# Mutating a helical minibinder against a polyketide cyclase

The starting design was a 70-residue minibinder that laid two helices against its target, a polyketide cyclase. All structures and binding effects here were computed, not measured.

Target sequence: MSDIKEIANSFFEDCEVGKGWEVCKNYCLEDASFSSHAAPLLKTSTIEGYADWMQGVCSILPDCSYEIKSVTVDEDSKQVSFFAVFSGTHTEEGGPVPPTGLKGSVDYVYALEFSEDKIKHLTKIWNPHYFNKQIGWE

Starting design: MTAAELEALMADLERQIREVRREGRRLAARARAQPPSEEGAREIDRAYRRFFRLTWRLNMALVELQRLQQ

Structure prediction before any mutation:
Amino acid sequence: MSDIKEIANSFFEDCEVGKGWEVCKNYCLEDASFSSHAAPLLKTSTIEGYADWMQGVCSILPDCSYEIKSVTVDEDSKQVSFFAVFSGTHTEEGGPVPPTGLKGSVDYVYALEFSEDKIKHLTKIWNPHYFNKQIGWE
Amino acid sequence: MTAAELEALMADLERQIREVRREGRRLAARARAQPPSEEGAREIDRAYRRFFRLTWRLNMALVELQRLQQ
Repeated sequence: MSDIKEIANSFFEDCEVGKGWEVCKNYCLEDASFSSHAAPLLKTSTIEGYADWMQGVCSILPDCSYEIKSVTVDEDSKQVSFFAVFSGTHTEEGGPVPPTGLKGSVDYVYALEFSEDKIKHLTKIWNPHYFNKQIGWE
Repeated sequence: MTAAELEALMADLERQIREVRREGRRLAARARAQPPSEEGAREIDRAYRRFFRLTWRLNMALVELQRLQQ
């Protein structure tokens, strides 16, 4: 078995610095699904859409970065989950308001489900209001 | 806004989102086929920032629609 942890780490690293779907699609089923029960992403239902959204995020917050706190693998269910922190400063145009210059950080959980060696679903669990308030978007 | 107005806005935003996503992919593919340039990178950034902004507006409209339906 190719290590789904290794594949998940590579996807996480590429996606969470905004490389977009054109890079990230290589890890995923073509129709890989996405869900987040958070307002900025309520209408985003595919990993393609999420990856493109992250590309936009990192264009607006060009110093975007992450810190992985833990990775958990469930071999039986073919799932890899990340507990991580995302950080960025609002210095570019494209957000809901002009650049604020404010920096924010937010904890999040990122659960990947696999079909063999390909990602089939990503669930992102986070508090966008907490992050958005820090950077002046709310 | 009324629910009907929000639904019309959301449909239009979804159309614009599809358009800008297609443009972003065309720009990215072209940039990969060519030597790196600052102008190419800026065009890609502008497209994905516009995509982000449209997505933000779509989600705000959805949240407001859900509030009206409670």

Helix 1 of the binder made salt bridges, pairing E14 with target K43, R21 and R25 with target E48, and R32 with target E22. Helix 2 set F51, F52 and W56 against a largely hydrophobic surface around target W53 and W137. On either side, binder R49 reached target E92 and binder N59 met the target loop from A39 to K43.

## 1. I44V

Binder I44, on helix 2, only grazed target Q55. The bottom line on I44V was no predicted change in binding. Valine grazed Q55 too, so the missing carbon had probably contributed little. The starting design remained the running best.

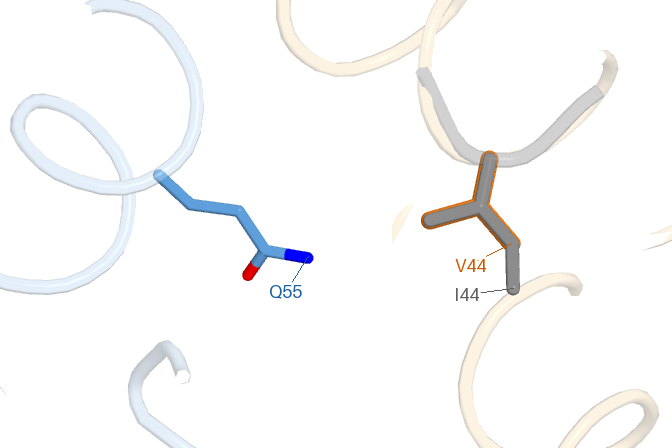
I44V beside target Q55, with the old side chain gray, the new one orange and target residues blue. These views use one predicted model apiece and draw its polar contacts as dashes; the text goes by what most predictions agree on, which may be fewer bonds.

## 2. D45L

Binder D45, on helix 2, hydrogen-bonded to target S59. In terms of modelled binding, D45L made the candidate inferior to the running best. Leucine packed against S59, and binder R49 picked up target G94. A bulky hydrocarbon may be a poor neighbour for the serine hydroxyl.

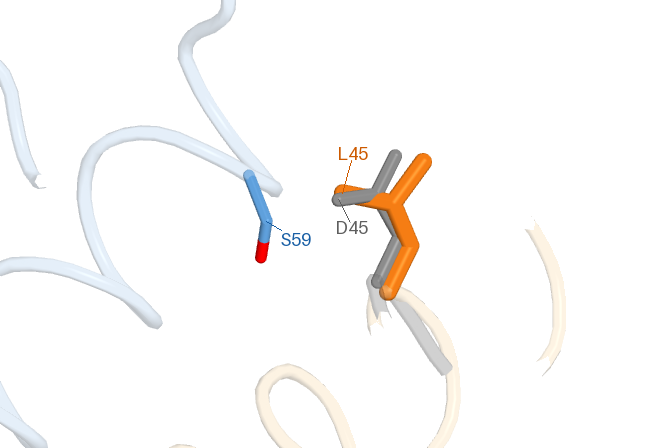
D45L beside target S59.

## 3. T55E

Binder T55, on helix 2, rested against target W53. With T55E, the binder was expected to bind about as strongly as before. Glutamate only brushed target T44 and W53, which suggested that the threonine's packing was dispensable. The mutation was not kept.

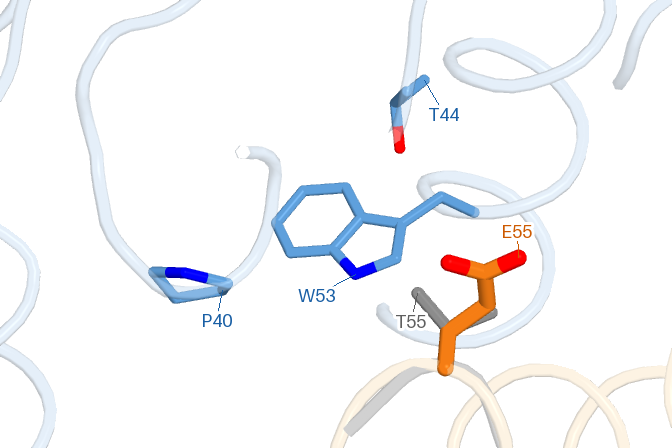
T55E with target P40, T44 and W53.

## 4. N59Y

Binder N59, on helix 2, packed on target A39 and P40 and hydrogen-bonded to the backbone of P40 and L42. The predicted result of N59Y was far poorer binding.

Tyrosine kept the packing and found a hydrogen bond to target E138, but the backbone bonds went. Binder R49 also lost target I60, and binder L62 lost target K43. A small amide can satisfy a loop's exposed backbone at close range, which a long ring probably could not.

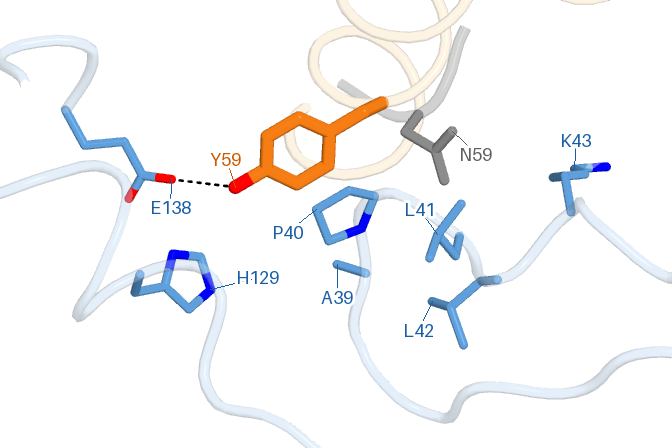
N59Y with target A39 to K43, H129 and E138.

## 5. M10S/R32F

On helix 1, binder M10 had no steady target contact, while R32 formed a salt bridge with target E22. For predicted binding, M10S/R32F left the candidate below the running best.

Neither new residue held onto the target. Binder E14 also lost its bridge to target K43, and binder R21 and T55 lost packing. The missing charge pair could be responsible, but so could serine, a weaker helix former than methionine.

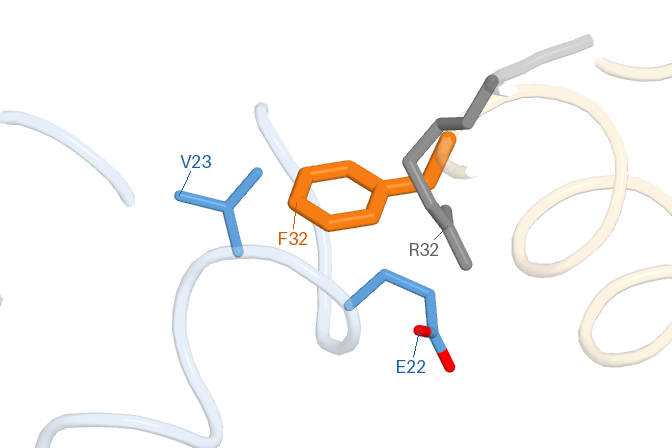
R32F with target E22 and V23.

## 6. R49D/F52Y

Binder R49 packed on target S59, I60 and E92, bonding to the S59 backbone and pairing with the E92 charge. Binder F52 lay among target W53, G56, V57, I60 and W137. Carrying R49D/F52Y, the binder was predicted to bind far less strongly.

The candidate could not be placed reliably on the target, so there were no new contacts to read. Aspartate might repel target E92, and tyrosine might bury an unpaired hydroxyl, but the effects could not be separated.

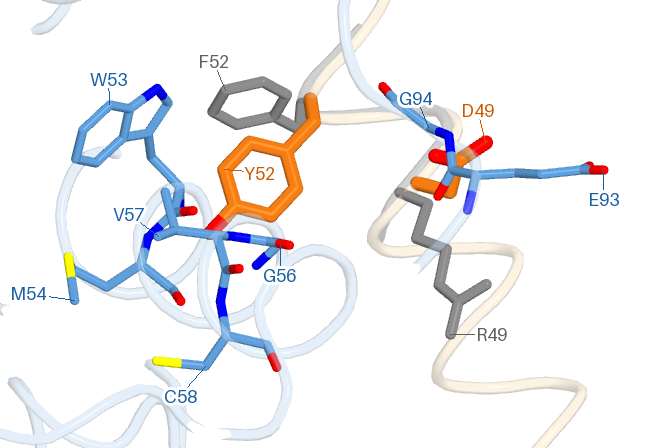
R49D/F52Y laid onto the earlier design's pose, with target W53, G56, V57, E93 and G94.

## 7. D45S/T55V

Binder D45 hydrogen-bonded to target S59, and binder T55 packed on target W53. The upshot of D45S/T55V was essentially unchanged computed binding.

Valine, shaped much like threonine, kept the W53 contact. Serine scarcely reached S59, and binder R49 lost its hold on target E92 and the S59 backbone. Those polar contacts seemed expendable, perhaps because water competes for them. The starting design stayed in place.

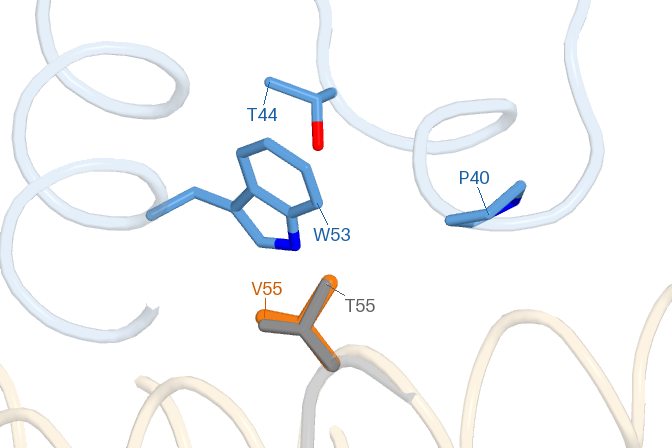
T55V with target P40, T44 and W53.

## 8. Y48F

Binder Y48, on helix 2, lay against target D52 and Q55. As a predicted binder, the Y48F candidate was on par with the running best and was not adopted. Phenylalanine packed on the same residues, so the ring apparently did the work without the hydroxyl.

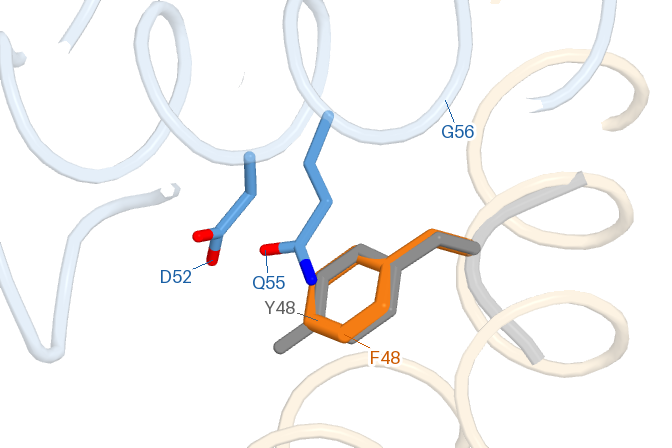
Y48F with target D52, Q55 and G56.

## 9. I44V/N59L

Binder I44 skimmed target Q55, while binder N59 bonded to the backbone of target P40 and L42. With I44V/N59L, the binder was expected to hold the target far more weakly.

Valine still skimmed Q55. Leucine packed on target A39 and P40 without the hydrogen bonds, and binder R21, R49 and T55 each lost some packing. Since I44V alone had been neutral, N59L was the likely cause. Leucine is close to asparagine in size, which pointed to the amide chemistry as what mattered.

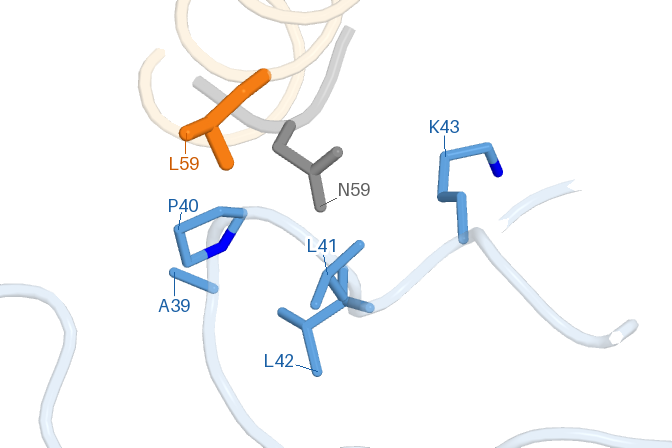
N59L with the target loop from A39 to K43.

## 10. E14K/R53E

Binder E14 formed a salt bridge with target K43, and binder R53, on helix 2, lightly touched target G94, G95 and P96. The bottom line on E14K/R53E was much poorer predicted binding.

The new lysine sat close to the like charge of K43, and the glutamate only grazed G94, in a loop that also carries target E92 and E93. Repulsion was plausible at either site.

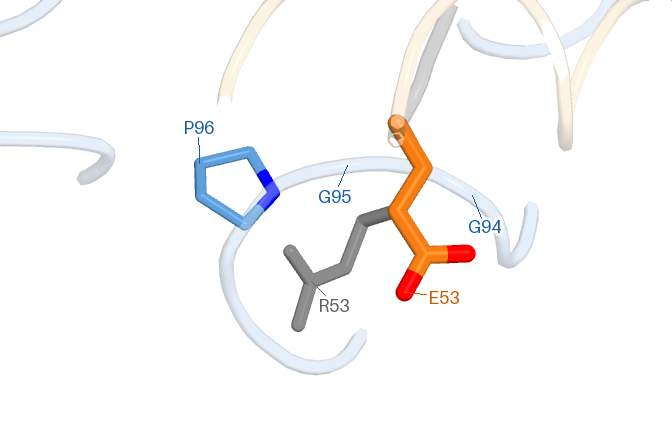
R53E with target G94, G95 and P96.

## 11. R53N

This candidate changed only binder R53, with its faint contact to target G94, G95 and P96. In terms of predicted binding, R53N made the binder superior to the running best.

Asparagine hydrogen-bonded to the backbone of G94 and G95. Elsewhere, binder N59 gained packing on target K43, while binder R21 lost its packing on target E48. Glycines leave the main chain accessible, and a short amide probably met it better than a long, flexible arginine. R53N was carried forward as the new running best.

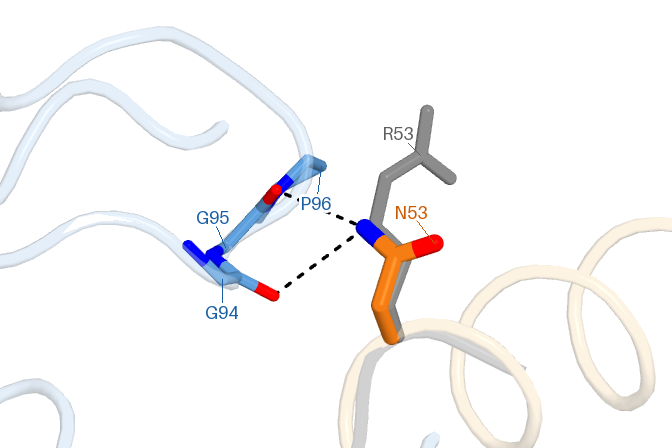
R53N with target G94, G95 and P96.

## 12. T55A

Binder T55 still packed on target W53. With T55A added, the binder was modelled as binding about equally well. Alanine hardly reached W53, which, like the glutamate and valine results, suggested a permissive position. Threonine was retained.

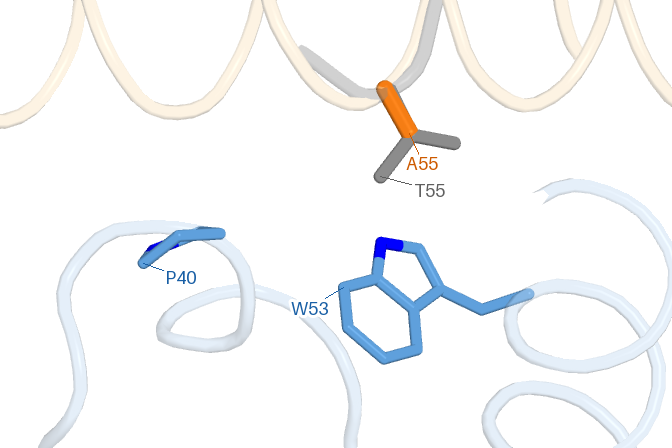
T55A with target P40 and W53.

## 13. E14Q/F51Y

Binder E14 paired with target K43, and binder F51 packed on target D52 and W53. The net effect of E14Q/F51Y on predicted binding was negligible, and neither mutation was kept.

Glutamine only brushed K43. Tyrosine preserved the ring packing and hydrogen-bonded to the backbone of target G49, while binder R21 and N59 gained packing on target E48 and L42, respectively. Either both mutations were mild or the gains offset the lost salt bridge.

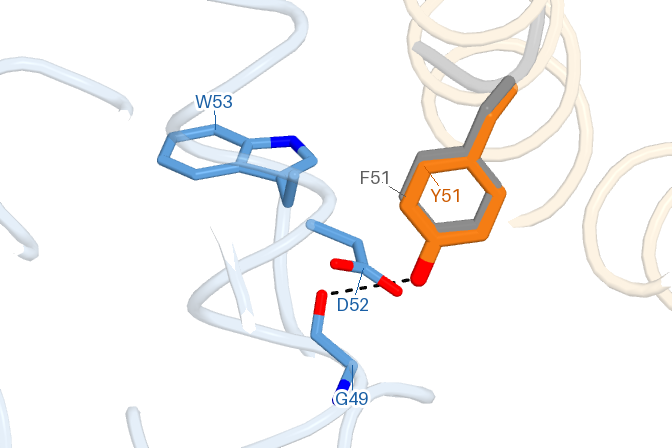
F51Y with target G49, D52 and W53.

## 14. Y48F

Y48F was tried again, now alongside N53, with binder Y48 still lying on target D52 and Q55. For expected binding, the candidate was level with the running best. Phenylalanine reproduced the packing, so the hydroxyl again looked optional. Tyrosine stayed.

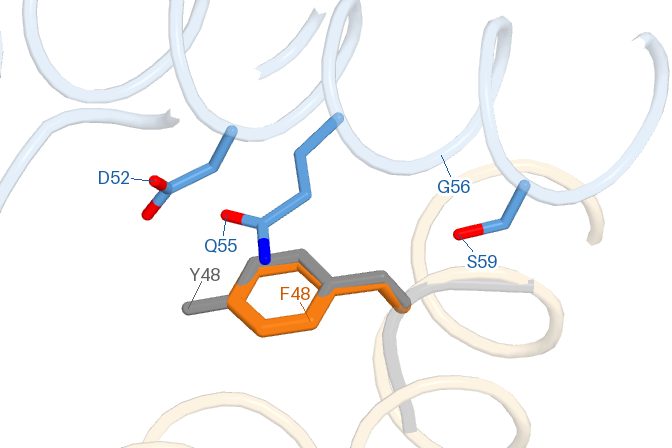
Y48F with target D52, Q55, G56 and S59.

## 15. R32F/R49Y

Binder R32 packed on and paired with target E22. Binder R49 lay along target S59 and I60, bonding to the S59 backbone and bridging to E92. Given R32F/R49Y, the binder was predicted to bind much less strongly.

Phenylalanine made no lasting contact, and tyrosine packed on target S59, I60, E93 and G94 without arginine's polar bonds. Binder R25 lost a bridge to target D52, and binder N53 its bond to G94. Removing two positive charges from opposite an acidic surface was a plausible cause, though neither mutation was tested alone.

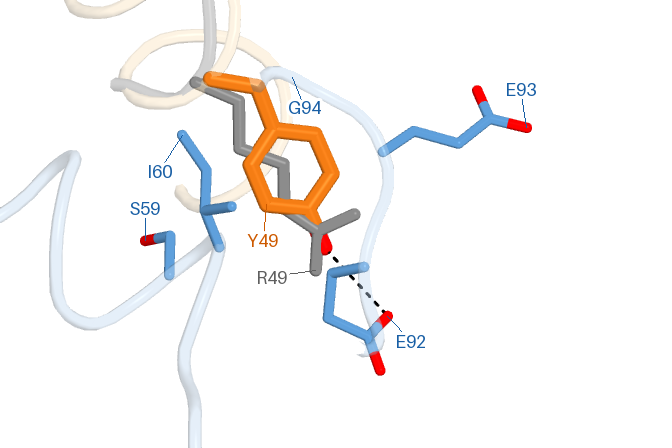
R49Y with target S59, I60, E92, E93 and G94.

## 16. Y48W/F52L

Binder Y48 covered target D52 and Q55, and binder F52 spanned the hydrophobic patch from target W53 to W137. The computed verdict on Y48W/F52L was far poorer binding.

Tryptophan kept the tyrosine's partners, whereas leucine kept most of the patch but lost W137. Binder D45 lost its bond to target S59, and binder R32 and R49 lost some packing. Leucine may have underfilled the patch, or the larger tryptophan may have shifted the helix.

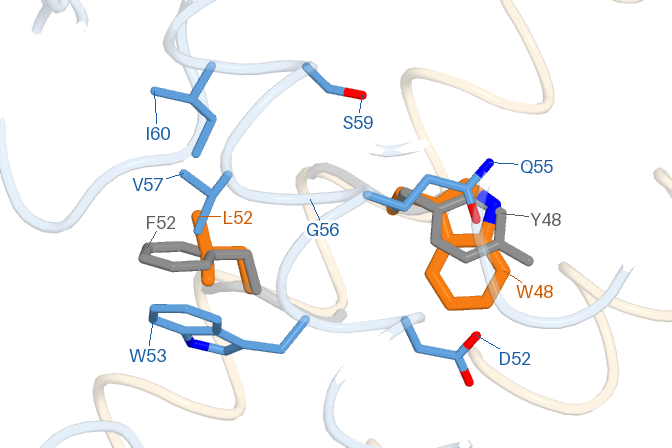
Y48W/F52L with target D52, W53, Q55, G56, V57, S59 and I60.

## 17. I44V/D45S

Binder I44 grazed target Q55, and binder D45 packed on and hydrogen-bonded to target S59. In terms of modelled binding, I44V/D45S put the candidate ahead of the running best, and both mutations were carried forward.

Valine and serine made only glancing contact with Q55 and S59. Binder R49 gave up target E92 and the S59 backbone for a bond to the backbone of E93, and binder N53 gained packing on target G94. Removing the aspartate may have freed R49 to work with N53 on that loop. Both mutations had appeared in neutral candidates before R53N, however, and neither could be credited alone.

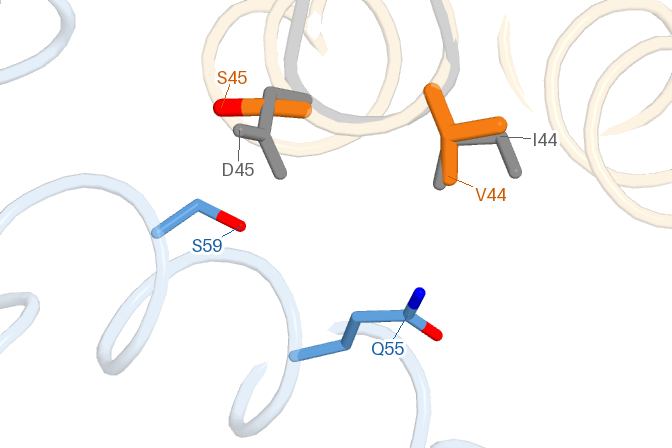
I44V/D45S with target Q55 and S59.

## 18. L62Y

Binder L62, late in helix 2, packed on target L42 and K43. With L62Y, the binder was expected to bind about as strongly as before. Tyrosine kept those partners, while binder W56 gained target P40 and binder M60 gained target A39. There seemed to be room for a ring, but the extra contacts brought no evident benefit, and leucine stayed.

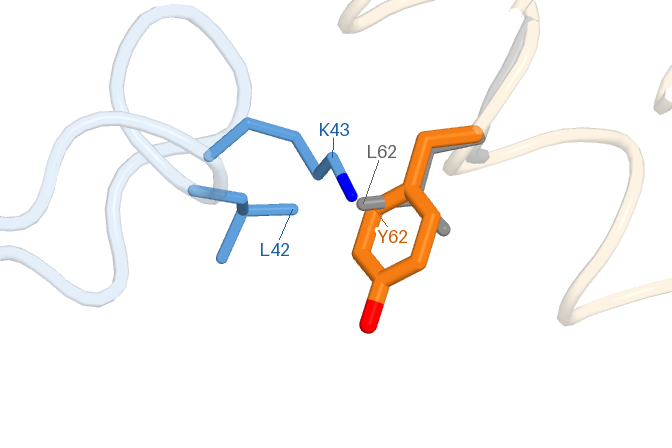
L62Y with target L42 and K43.

## 19. F51R/W56A

Binder F51 packed on target D52 and W53, and binder W56 on target P96, N132 and W137. The bottom line on F51R/W56A was much weaker predicted binding.

Arginine stayed against D52 and hydrogen-bonded to its backbone and to target Q55, but lost W53. Alanine had no steady contact. Binder Y48 traded packing on D52 for a bond to Q55, binder R21 lost its bridge to target E48, and binder N53 lost packing on G94. The new polar bonds probably could not replace the surface buried by the two aromatics, whose separate shares remained unknown.

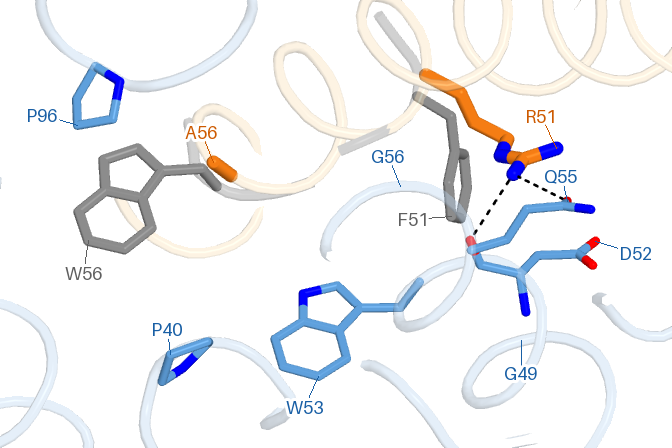
F51R/W56A with target P40, G49, D52, W53, Q55, G56 and P96.

## What this target wants

The best design overall was I44V/D45S/R53N, predicted to bind better than the start and modelled with a confident interface.

Final design: MTAAELEALMADLERQIREVRREGRRLAARARAQPPSEEGAREVSRAYRRFFNLTWRLNMALVELQRLQQ

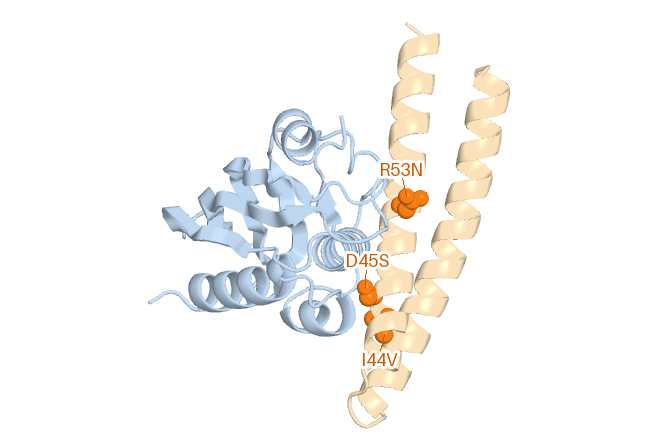
The final complex, with the target pale blue, the binder pale orange and the side chains that differ from the start as orange spheres.

The predictions favored an aromatic centre on helix 2, with binder F51, F52 and W56 covering the surface around target W53 and W137. Tyrosine was tolerated at binder position 51, and tyrosine or phenylalanine at 48. Candidates that replaced the central rings with non-aromatic residues fared much worse, though always as double mutants.

The clearest preference was for short amides facing the target's loop backbones, with binder N53 at target G94 and G95, and binder N59 at target P40 to K43. Tyrosine or leucine at position 59 was costly in the predictions.

Around the rim, the models favored keeping binder R32 and R49 opposite acidic parts of the target and avoiding like-charge pairings, again on evidence from double mutants. Binder R21 and R25 kept salt bridges in the final design but were never varied. Position 45 suited a small polar residue rather than leucine, while positions 55 and 62 accepted the substitutions tried without any predicted gain.